# Substitutions in a minibinder against an antibiotic biosynthesis monooxygenase

The target is an antibiotic biosynthesis monooxygenase from Arcobacteraceae.

Target sequence: MHIVLRKFKVEKGFLKKLSEKFLNDSDIQKADGFIKMEFFSNEKKVDFDTGILKIYWESKDSFSKWKKSPDHVEGHKDNKGLPKEVVDITIESYEFVAERIKG

Starting binder sequence: GIRELIRMAEELIRMARDMEEKVIIKPEEDGEEGVDQEKLKRLIRKMREFLRRLERYEREHPGLLGSPEYRELMRKLEEAGRVYGFVIFYLLMP

The predicted pose of the binder on its target:
């Protein structure tokens, strides 16, 4: 299982709009090998908010195929670029190792 | 001046196309391991600075917005915006 992360530093109050953009702007939920997408927030700082987009894929290959697909590539044509409220971005990817679930 | 803005737009095109080539067209790795995050952040900062300076130029020189030099700048801006927008969206918006 392949994990895709996008970590955002944004102006205070912007995370709601950013999360709505990710949830609504593509048909990623229909892609082969897509498992789940989650968005997390930390609003404890006074001068900015932090957000994490986490996407679960069956494999690295399934994520790579989605990124190269027409549905993804062509879905960007109407994009107005990165919102000015997004101050910083970090790109990370991980392989799933283990989990512990409530019994 | 306007020649500085044209040079900035040309640099943005080169930076965005280089990232497109290395990450989208001919990636060395599947996934995101080939993404140079410092170059990505620099590209974002340079585009934002360009747009601020362009807005200032347009505000300060309204009589020059029909000039041949301004039309050249608009052609460069259209190309820069298209390539930049695609690269940024492709990398950040799944």
């Amino acid at each position: 299982m392949h994990i895709v992360l996008r970590k955002f530093k944004v102006e205070k109050g912007f995370l709601k709009k950013l999360s709505e953009k990710f949830l609504n702007d593509s048909d990623i939920q229909k892609a082969d090998g897509f498992i789940k997408m989650e968005f997390f927030s930390n609003e404890k700082k006074v001068d900015f908010d932090t957000g994490i987009l986490k996407i679960y894929w069956e494999s690295k290959d399934s994520f790579s195929k989605w990124k190269k697909s027409p549905d993804h590539v062509e879905g960007h044509k109407d994009n107005k670029g990165l919102p000015k409220e997004v101050v910083d971005i970090t790109i990370e990817s991980y392989e799933f190792v283990a989990e512990r679930i409530k019994g | 001046g306007i020649r500085e803005l044209i040079r900035m737009a040309e640099e943005l095109i080169r930076m965005a196309r280089d990232m497109e080539e290395k990450v989208i067209i001919k990636p060395e790795e599947d996934g995101e391991e080939g993404v140079d995050q410092e170059k990505l952040k620099r590209l974002i900062r340079k585009m934002r600075e360009f747009l601020r300076r362009l807005e200032r130029y347009e505000r300060e020189h309204p009589g020059l917005l029909g000039s041949p030099e301004y039309r050249e700048l608009m052609r460069k801006l259209e190309e820069a915006g298209r390539v930049y927008g695609f690269v940024i969206f492709y990398l950040l918006m799944p």

All structures and binding effects described here are computed predictions, not experimental findings.

## Variant 1

Problem: Do Glu32Met, Ile88Tyr and Phe89Asn make the starting design a better predicted binder?

Solution: No, a worse one in the model, so the starting design remains the parent, the best design so far. In a binder loop, Glu32 forms a salt bridge with target Arg6, hydrogen-bonds to Ser93 and packs against Phe63 and Ile91. Uncharged Met32 gives these up. In helix 3, Tyr88 gains packing around target Leu82 and Asn89 adds hydrogen bonds, apparently without compensating.

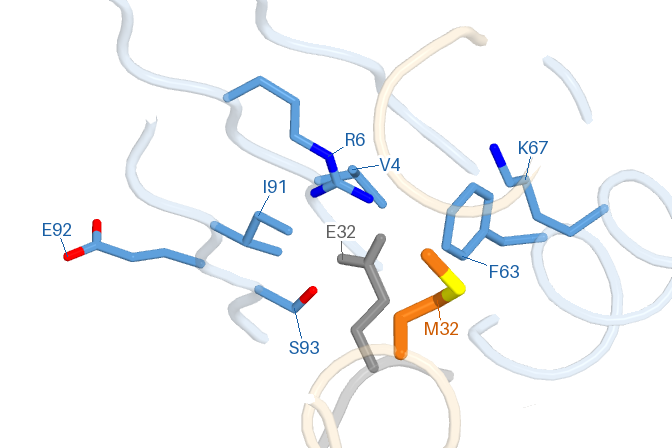
Glu32Met near target Arg6, Phe63, Ile91 and Ser93, with the old side chain gray, the new one orange and target residues blue. In every panel, a dashed line is a polar contact in that particular model; only those that persist from model to model count as bonds in the text.

## Variant 2

Problem: If Glu32Arg and Phe89Trp were adopted, would they be worth keeping for predicted binding?

Solution: No, predicted binding declines. Binder Arg32 finds no stable partner, plausibly because its positive charge is unwelcome beside target Arg6. Binder Trp89 keeps the packing against target Asn79 but trades His76 for Lys21. Either substitution could contribute.

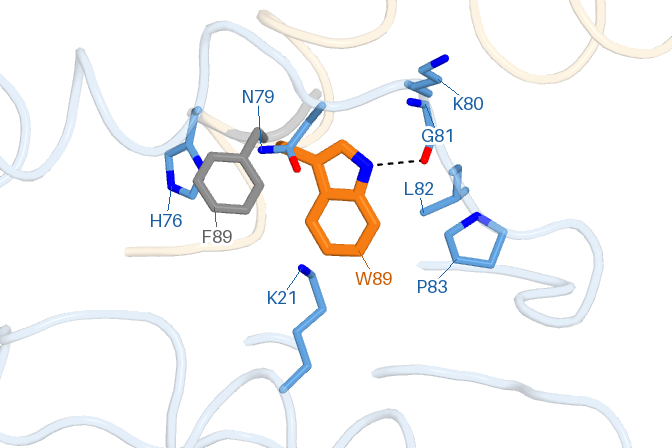
Phe89Trp with target Lys21, His76 and Asn79.

## Variant 3

Problem: How do Tyr90Glu and Leu91Val, in helix 3, change the modelled affinity?

Solution: They probably lower it. Binder Tyr90 packs against target Lys67, whereas Glu90 makes a backbone hydrogen bond there, with no salt bridge. Val91 preserves the backbone hydrogen bond to target Arg6 and adds packing on Ile91. The binder loop also rearranges: Glu33 leaves target Lys60 and displaces Glu32 at Arg6. Losing the ring or disturbing the loop may be the cost.

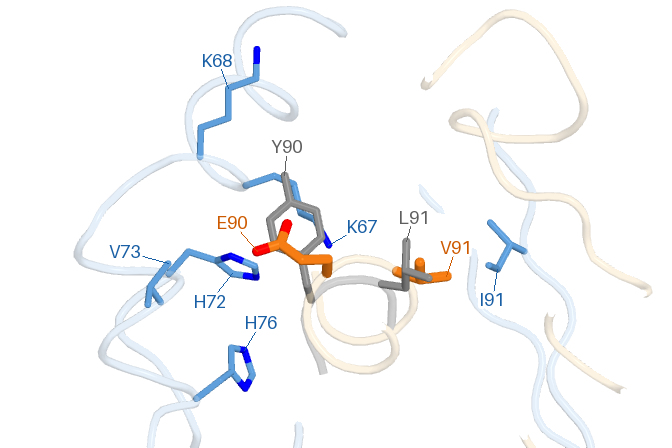
Tyr90Glu and Leu91Val with target Lys67, His72 and Ile91.

## Variant 4

Problem: Do Tyr90Phe and Leu92Thr, in helix 3, sacrifice predicted binding strength?

Solution: No, predicted strength is about preserved, and the parent stays. Binder Phe90 still lies against target Lys67, suggesting that the tyrosine hydroxyl is dispensable. The smaller Thr92 keeps target Ile89 but loses Leu82 and Ile91, while binder Leu40 picks up Ile91.

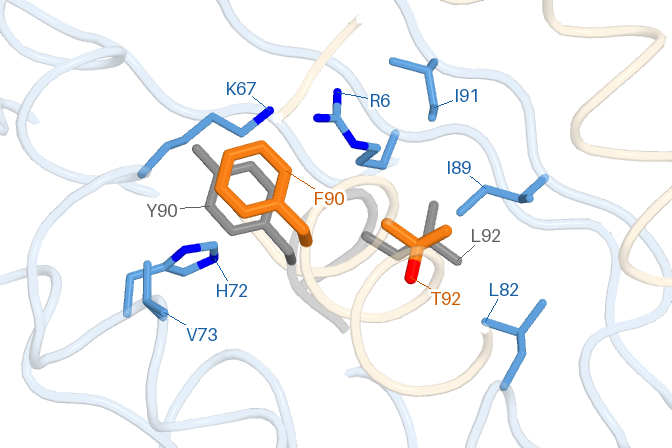
Leu92Thr and Tyr90Phe with target Lys67, Leu82, Ile89 and Ile91.

## Variant 5

Problem: Should I expect the loop substitutions Asp30Gln and Glu33Ile to leave binding intact, or change it?

Solution: Expect a change for the worse. Binder Asp30 forms a salt bridge with target Lys68 and a backbone hydrogen bond to Lys60, and Glu33 pairs with the charge of Lys60. The neutral replacements only graze Lys60, which suggests that this lysine-rich surface prefers acidic partners.

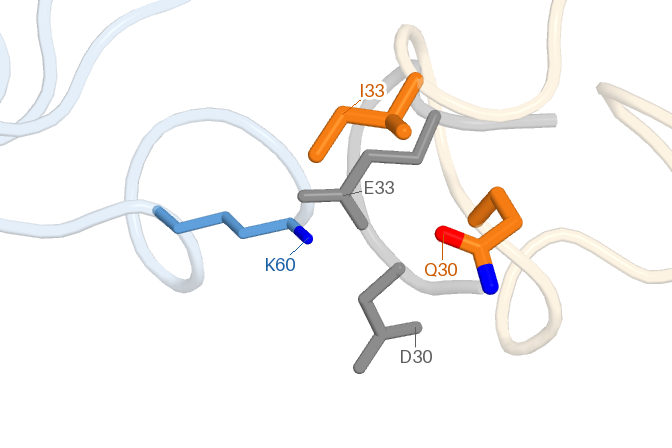
Asp30Gln and Glu33Ile beside target Lys60, with the old binder laid onto the new pose.

## Variant 6

Problem: Could you tell me whether Glu32Asp and Gln37Asn make this a weaker binder in the model?

Solution: Not weaker; it is predicted to be stronger, and this variant becomes the parent. Both side chains shorten while keeping their chemistry. Binder Asp32 retains target Arg6, Phe63 and Ile91 and adds a salt bridge to Lys67, though the Ser93 hydrogen bond goes. In helix 2, Asn37 keeps the hydrogen bond to the backbone of target Ile91 and adds packing on Thr90. Binder Val35 and Leu40 also settle against Ile91, so the pair may allow a closer fit.

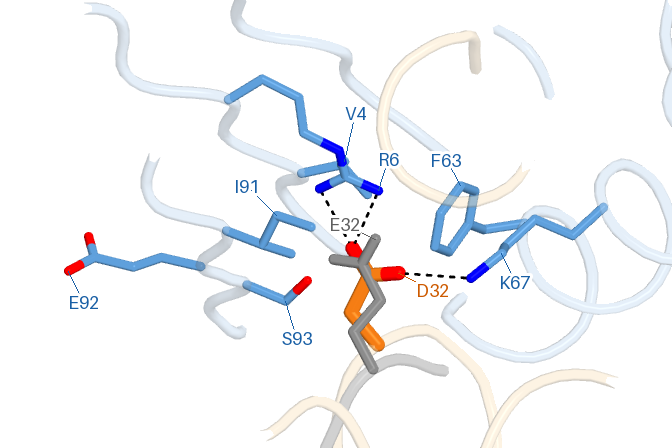
Glu32Asp with target Arg6, Phe63, Lys67 and Ile91.

## Variant 7

Problem: Do Gly31Ala, Asp32Gly and Arg48Tyr make the new parent a better predicted binder?

Solution: No, the prediction is worse. Binder Ala31 trades a backbone hydrogen bond to target Ser64 for packing, but Gly32 has no side chain to reach Arg6 or Lys67, a likely cost. In helix 2, Tyr48 keeps the arginine's hydrogen bonds to the backbone of target Pro83 and Val86, although it lacks the charge.

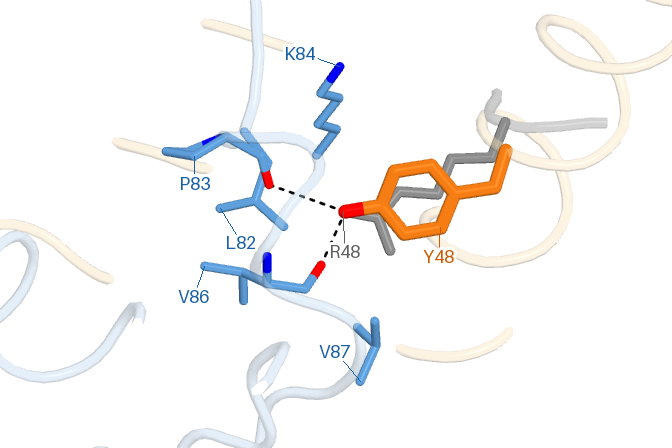
Arg48Tyr with target Pro83, Lys84 and Val86.

## Variant 8

Problem: Would Leu91Phe and Leu92Phe be worth keeping for predicted binding?

Solution: Not especially; predicted binding barely changes, and the parent stays. Binder Phe91 keeps the backbone hydrogen bond to target Arg6. Phe92 leaves target Ile89 and Ile91 for a largely hydrophobic patch that includes Phe8, Leu18, Phe22 and Leu82. Broader contact does not necessarily improve a design.

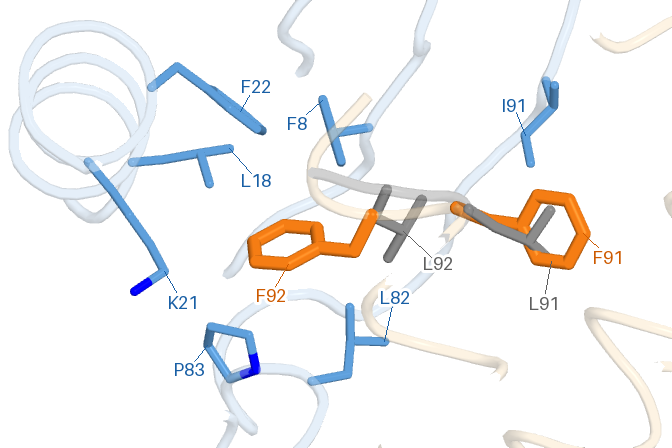
Leu92Phe and Leu91Phe with target Phe8, Leu18, Phe22, Leu82 and Ile91.

## Variant 9

Problem: How do Arg48Met, Tyr84Leu and Phe89Leu change the modelled affinity?

Solution: They probably lower it. Binder Met48 rests on target Val87 but cannot donate arginine's hydrogen bonds to the Pro83 and Val86 backbone. In helix 3, Leu84 loses the tyrosine's light touch on target Gly81 and Leu82, while Leu89 stays against His76. A weakened hold on this target loop may explain the decline.

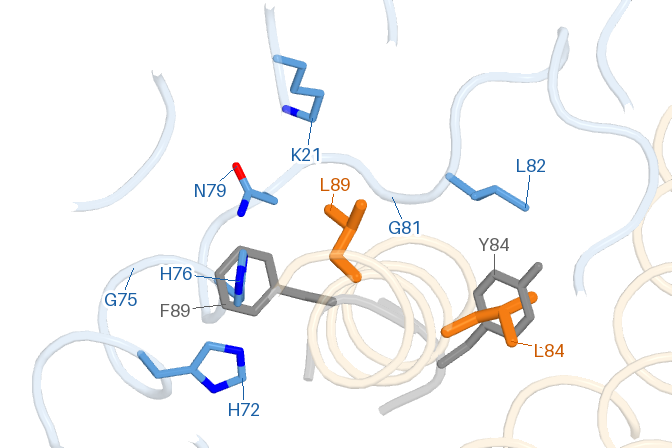
Phe89Leu and Tyr84Leu with target His76, Asn79, Gly81 and Leu82.

## Variant 10

Problem: Do Glu33Lys, Lys41Gln and Phe86Leu sacrifice predicted binding strength?

Solution: Yes, a great deal of predicted strength is lost. Binder Lys33 replaces the salt bridge to target Lys60 with a like charge. In helix 2, Gln41 keeps the hydrogen bond to target Thr90 but loses the salt bridge to Asp88. In helix 3, Leu86 scarcely reaches target His76, where phenylalanine packed. The broken charge pairs are plausible causes.

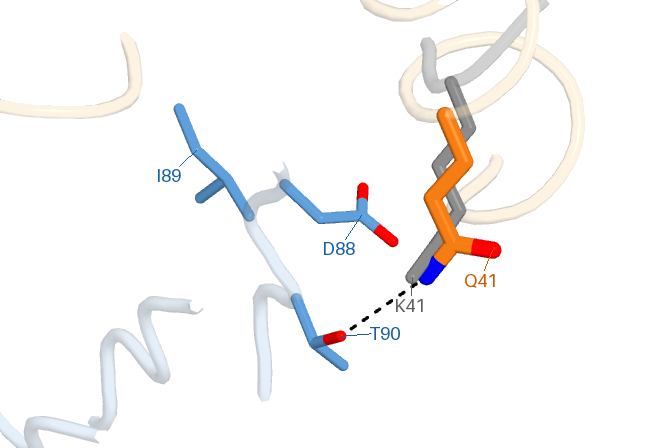
Lys41Gln with target Asp88, Ile89 and Thr90.

## Variant 11

Problem: Should I expect Ile44Gln and Arg48Lys, in helix 2, to leave binding intact, or change it?

Solution: Expect a large change for the worse. Binder Ile44 packs against target Leu82 and Ile89, a hydrophobic surface that polar Gln44 fails to cover. Lys48 keeps its charge but bonds to the backbone of target Val87 instead of Pro83 and Val86. Farther away, binder Asp32 loses target Arg6, so the disturbance appears to spread.

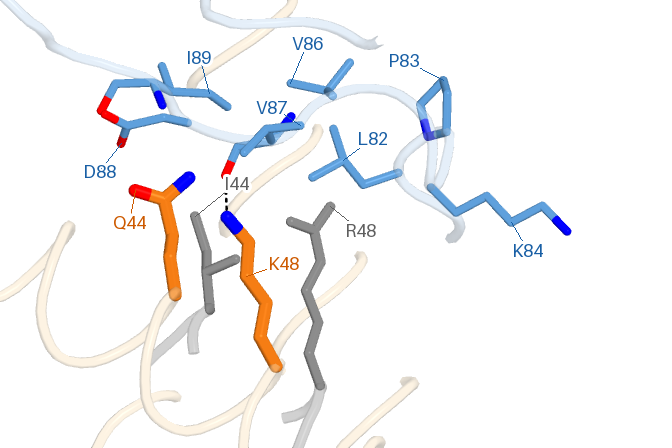
Arg48Lys and Ile44Gln with target Leu82, Pro83, Val86, Val87 and Ile89.

## Variant 12

Problem: I was wondering whether Asn37Gln, Arg42Glu and Phe89Met make this a weaker predicted binder.

Solution: Not weaker, just about equivalent in the model, so the parent stays. Binder Gln37 makes the same contacts with target Thr90 and Ile91 as asparagine does, hinting that Asp32 matters more in variant 6. Position 42, in helix 2, has no lasting target contact with either charge. Met89 keeps target His76 and exchanges Gly75 for Asn79.

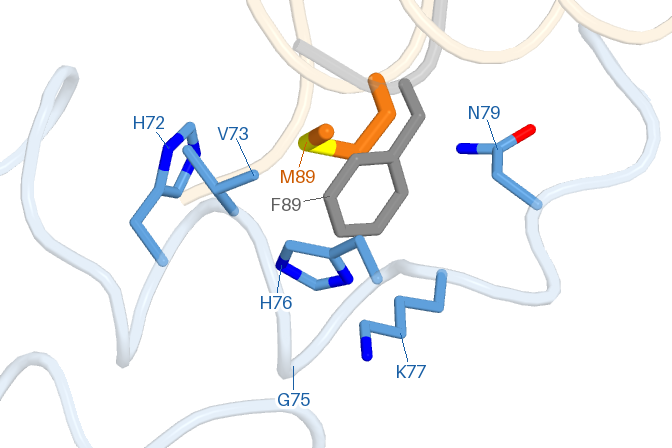
Phe89Met with target Gly75, His76 and Asn79.

## Variant 13

Problem: Do Asp30Lys, Leu91Met and Met93Arg make this a better predicted binder?

Solution: No, a worse one by prediction, despite new salt bridges from binder Lys30 to target Asp61 and from Arg93 to target Asp25. Met91 retains the backbone bond to target Arg6. In the binder's tail, however, Arg93 abandons methionine's packing on target Lys21 and Phe22, and exposed charge pairs may not repay that loss.

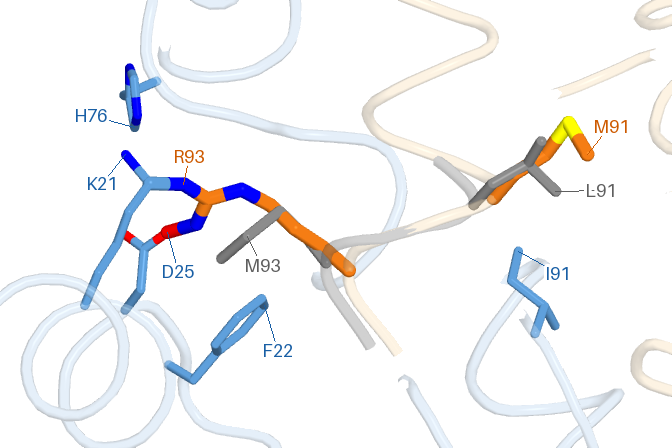
Met93Arg and Leu91Met with target Lys21, Phe22, Asp25 and Ile91.

## Variant 14

Problem: If Val35Leu and Tyr84Lys were adopted, would they help predicted binding?

Solution: No, predicted binding declines sharply. In the binder loop, Leu35 packs on target Ile91 just as valine does, and Lys84 loses only faint contacts with target Gly81 and Leu82. Binder Arg48 shifts from target Pro83 and Val86 toward Glu11 and Lys84. These contacts do not explain so large a drop.

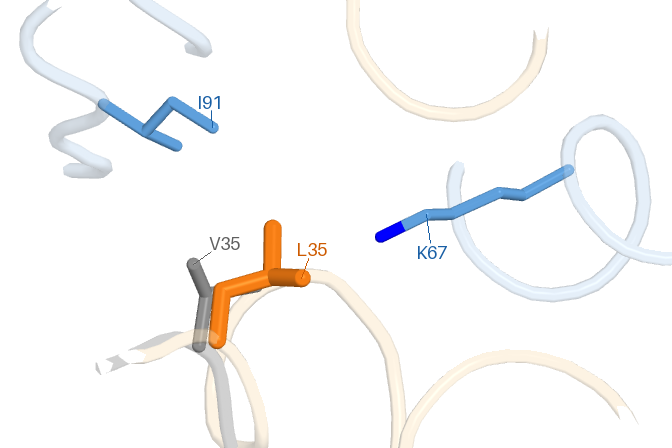
Val35Leu with target Lys67 and Ile91.

## Variant 15

Problem: How do Glu33Lys and Phe89Leu change the modelled affinity?

Solution: They probably lower it. Binder Leu89 maintains packing on target His76, while Lys33 again forfeits the salt bridge to target Lys60. The charge reversal is the likelier cause, though Leu89 also appears in the unfavorable variant 9.

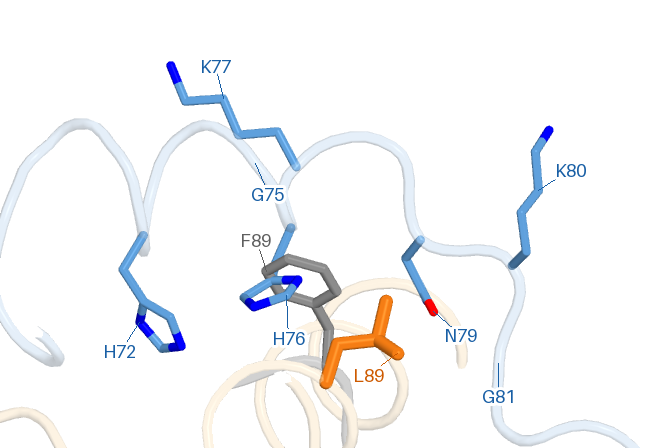
Phe89Leu with target Gly75, His76 and Asn79.

## Variant 16

Problem: Do Asp32Glu, Glu33Leu and Asn37Pro sacrifice predicted binding strength?

Solution: Yes, severely: the model no longer places the binder reliably, so new contacts cannot be described. Glutamate at binder position 32 is tolerated in the starting design, which casts suspicion on the other changes. Leu33 removes the charge facing target Lys60, and Pro37 cannot donate a hydrogen bond to target Ile91 and may distort helix 2.

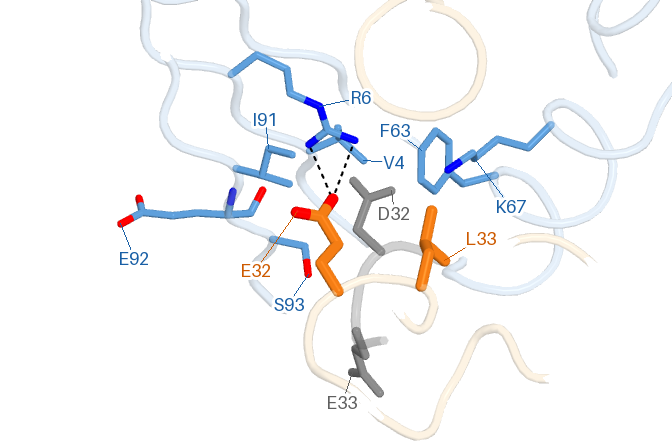
Asp32Glu and Glu33Leu with target Arg6, Phe63, Lys67 and Ile91.

## Variant 17

Problem: Should I expect Glu29Lys, Phe86Arg and Phe89Met to leave binding intact, or change it?

Solution: Expect a change for the better; this variant becomes the parent. Binder loop position 29 has no steady partner before or after. Arg86 only brushes target His76, where phenylalanine packed, and Met89 moves from Gly75 and His76 to Asn79 and Pro83. Binder Arg48 gains a salt bridge to target Glu11, but it does so in the much poorer variants 10 and 14 too. The contacts leave the gain unexplained, and no single substitution can take credit.

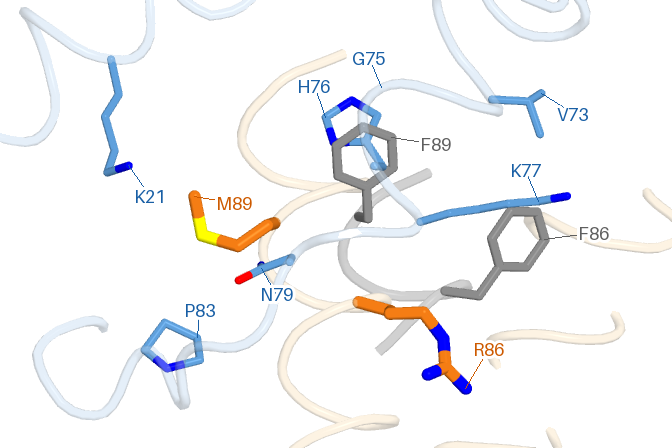
Phe89Met and Phe86Arg with target His76, Lys77, Asn79 and Pro83.

## Variant 18

Problem: Could you tell me whether Leu40Ala and Leu91Met make this a weaker predicted binder?

Solution: Yes, weaker in the model, so the parent stays. In helix 2, binder Leu40 packs against target Ile89 and Ile91, which alanine seems too short to reach. Met91 keeps the backbone bond to target Arg6. Lost packing is the more evident cost, though Met91 also accompanies the decline in variant 13.

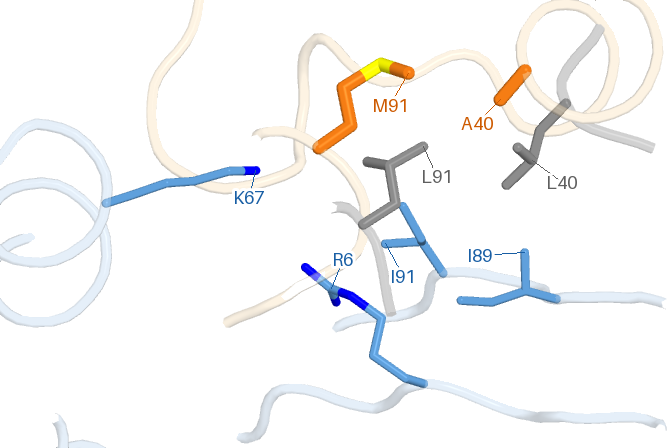
Leu91Met and Leu40Ala with target Arg6, Ile89 and Ile91.

## The resulting design

The best design is variant 17, which carries Glu29Lys, Glu32Asp, Gln37Asn, Phe86Arg and Phe89Met. It is predicted to bind far better than the starting design, with a confidently modelled interface.

Final binder sequence: GIRELIRMAEELIRMARDMEEKVIIKPEKDGDEGVDNEKLKRLIRKMREFLRRLERYEREHPGLLGSPEYRELMRKLEEAGRVYGRVIMYLLMP

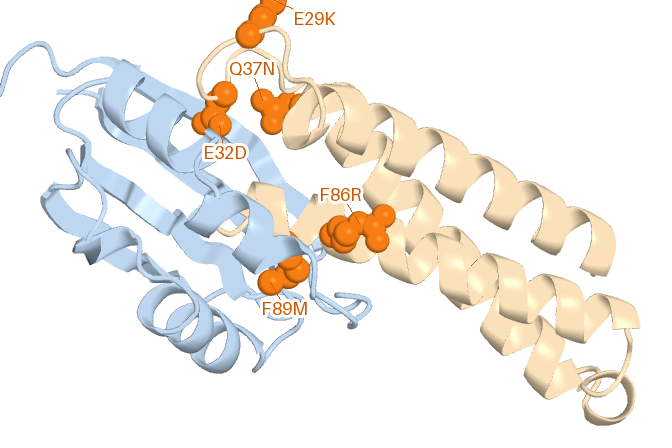
The final complex, with the target pale blue, the binder pale orange and side chains that differ from the start as orange spheres.

## What this target wants from a binder

Every variant combines substitutions, so preferences at single positions are inferences. The predictions favor an acidic binder loop: aspartate at 32 between target Arg6 and Lys67, glutamate at 33 facing Lys60, and aspartate at 30 near Lys68.

Along the target strand from Val87 to Ile91, they favor an amide at binder position 37, hydrophobic Leu40 and Ile44, and Lys41 opposite target Asp88. Arginine is preferred at 48, where it can reach both target Glu11 and the backbone of the nearby loop.

Toward the binder's C terminus, they favor aromatic residues at 84 and 90, and Met93 against target Phe22. Position 91 bonds to target Arg6 through its backbone and accepts leucine or phenylalanine. Position 92 tolerates varied sizes, and methionine suits 89.

The predictions argue against removing or reversing the loop's negative charges, putting proline at 37, shrinking Leu40, making position 44 polar, or trading hydrophobic packing for exposed salt bridges.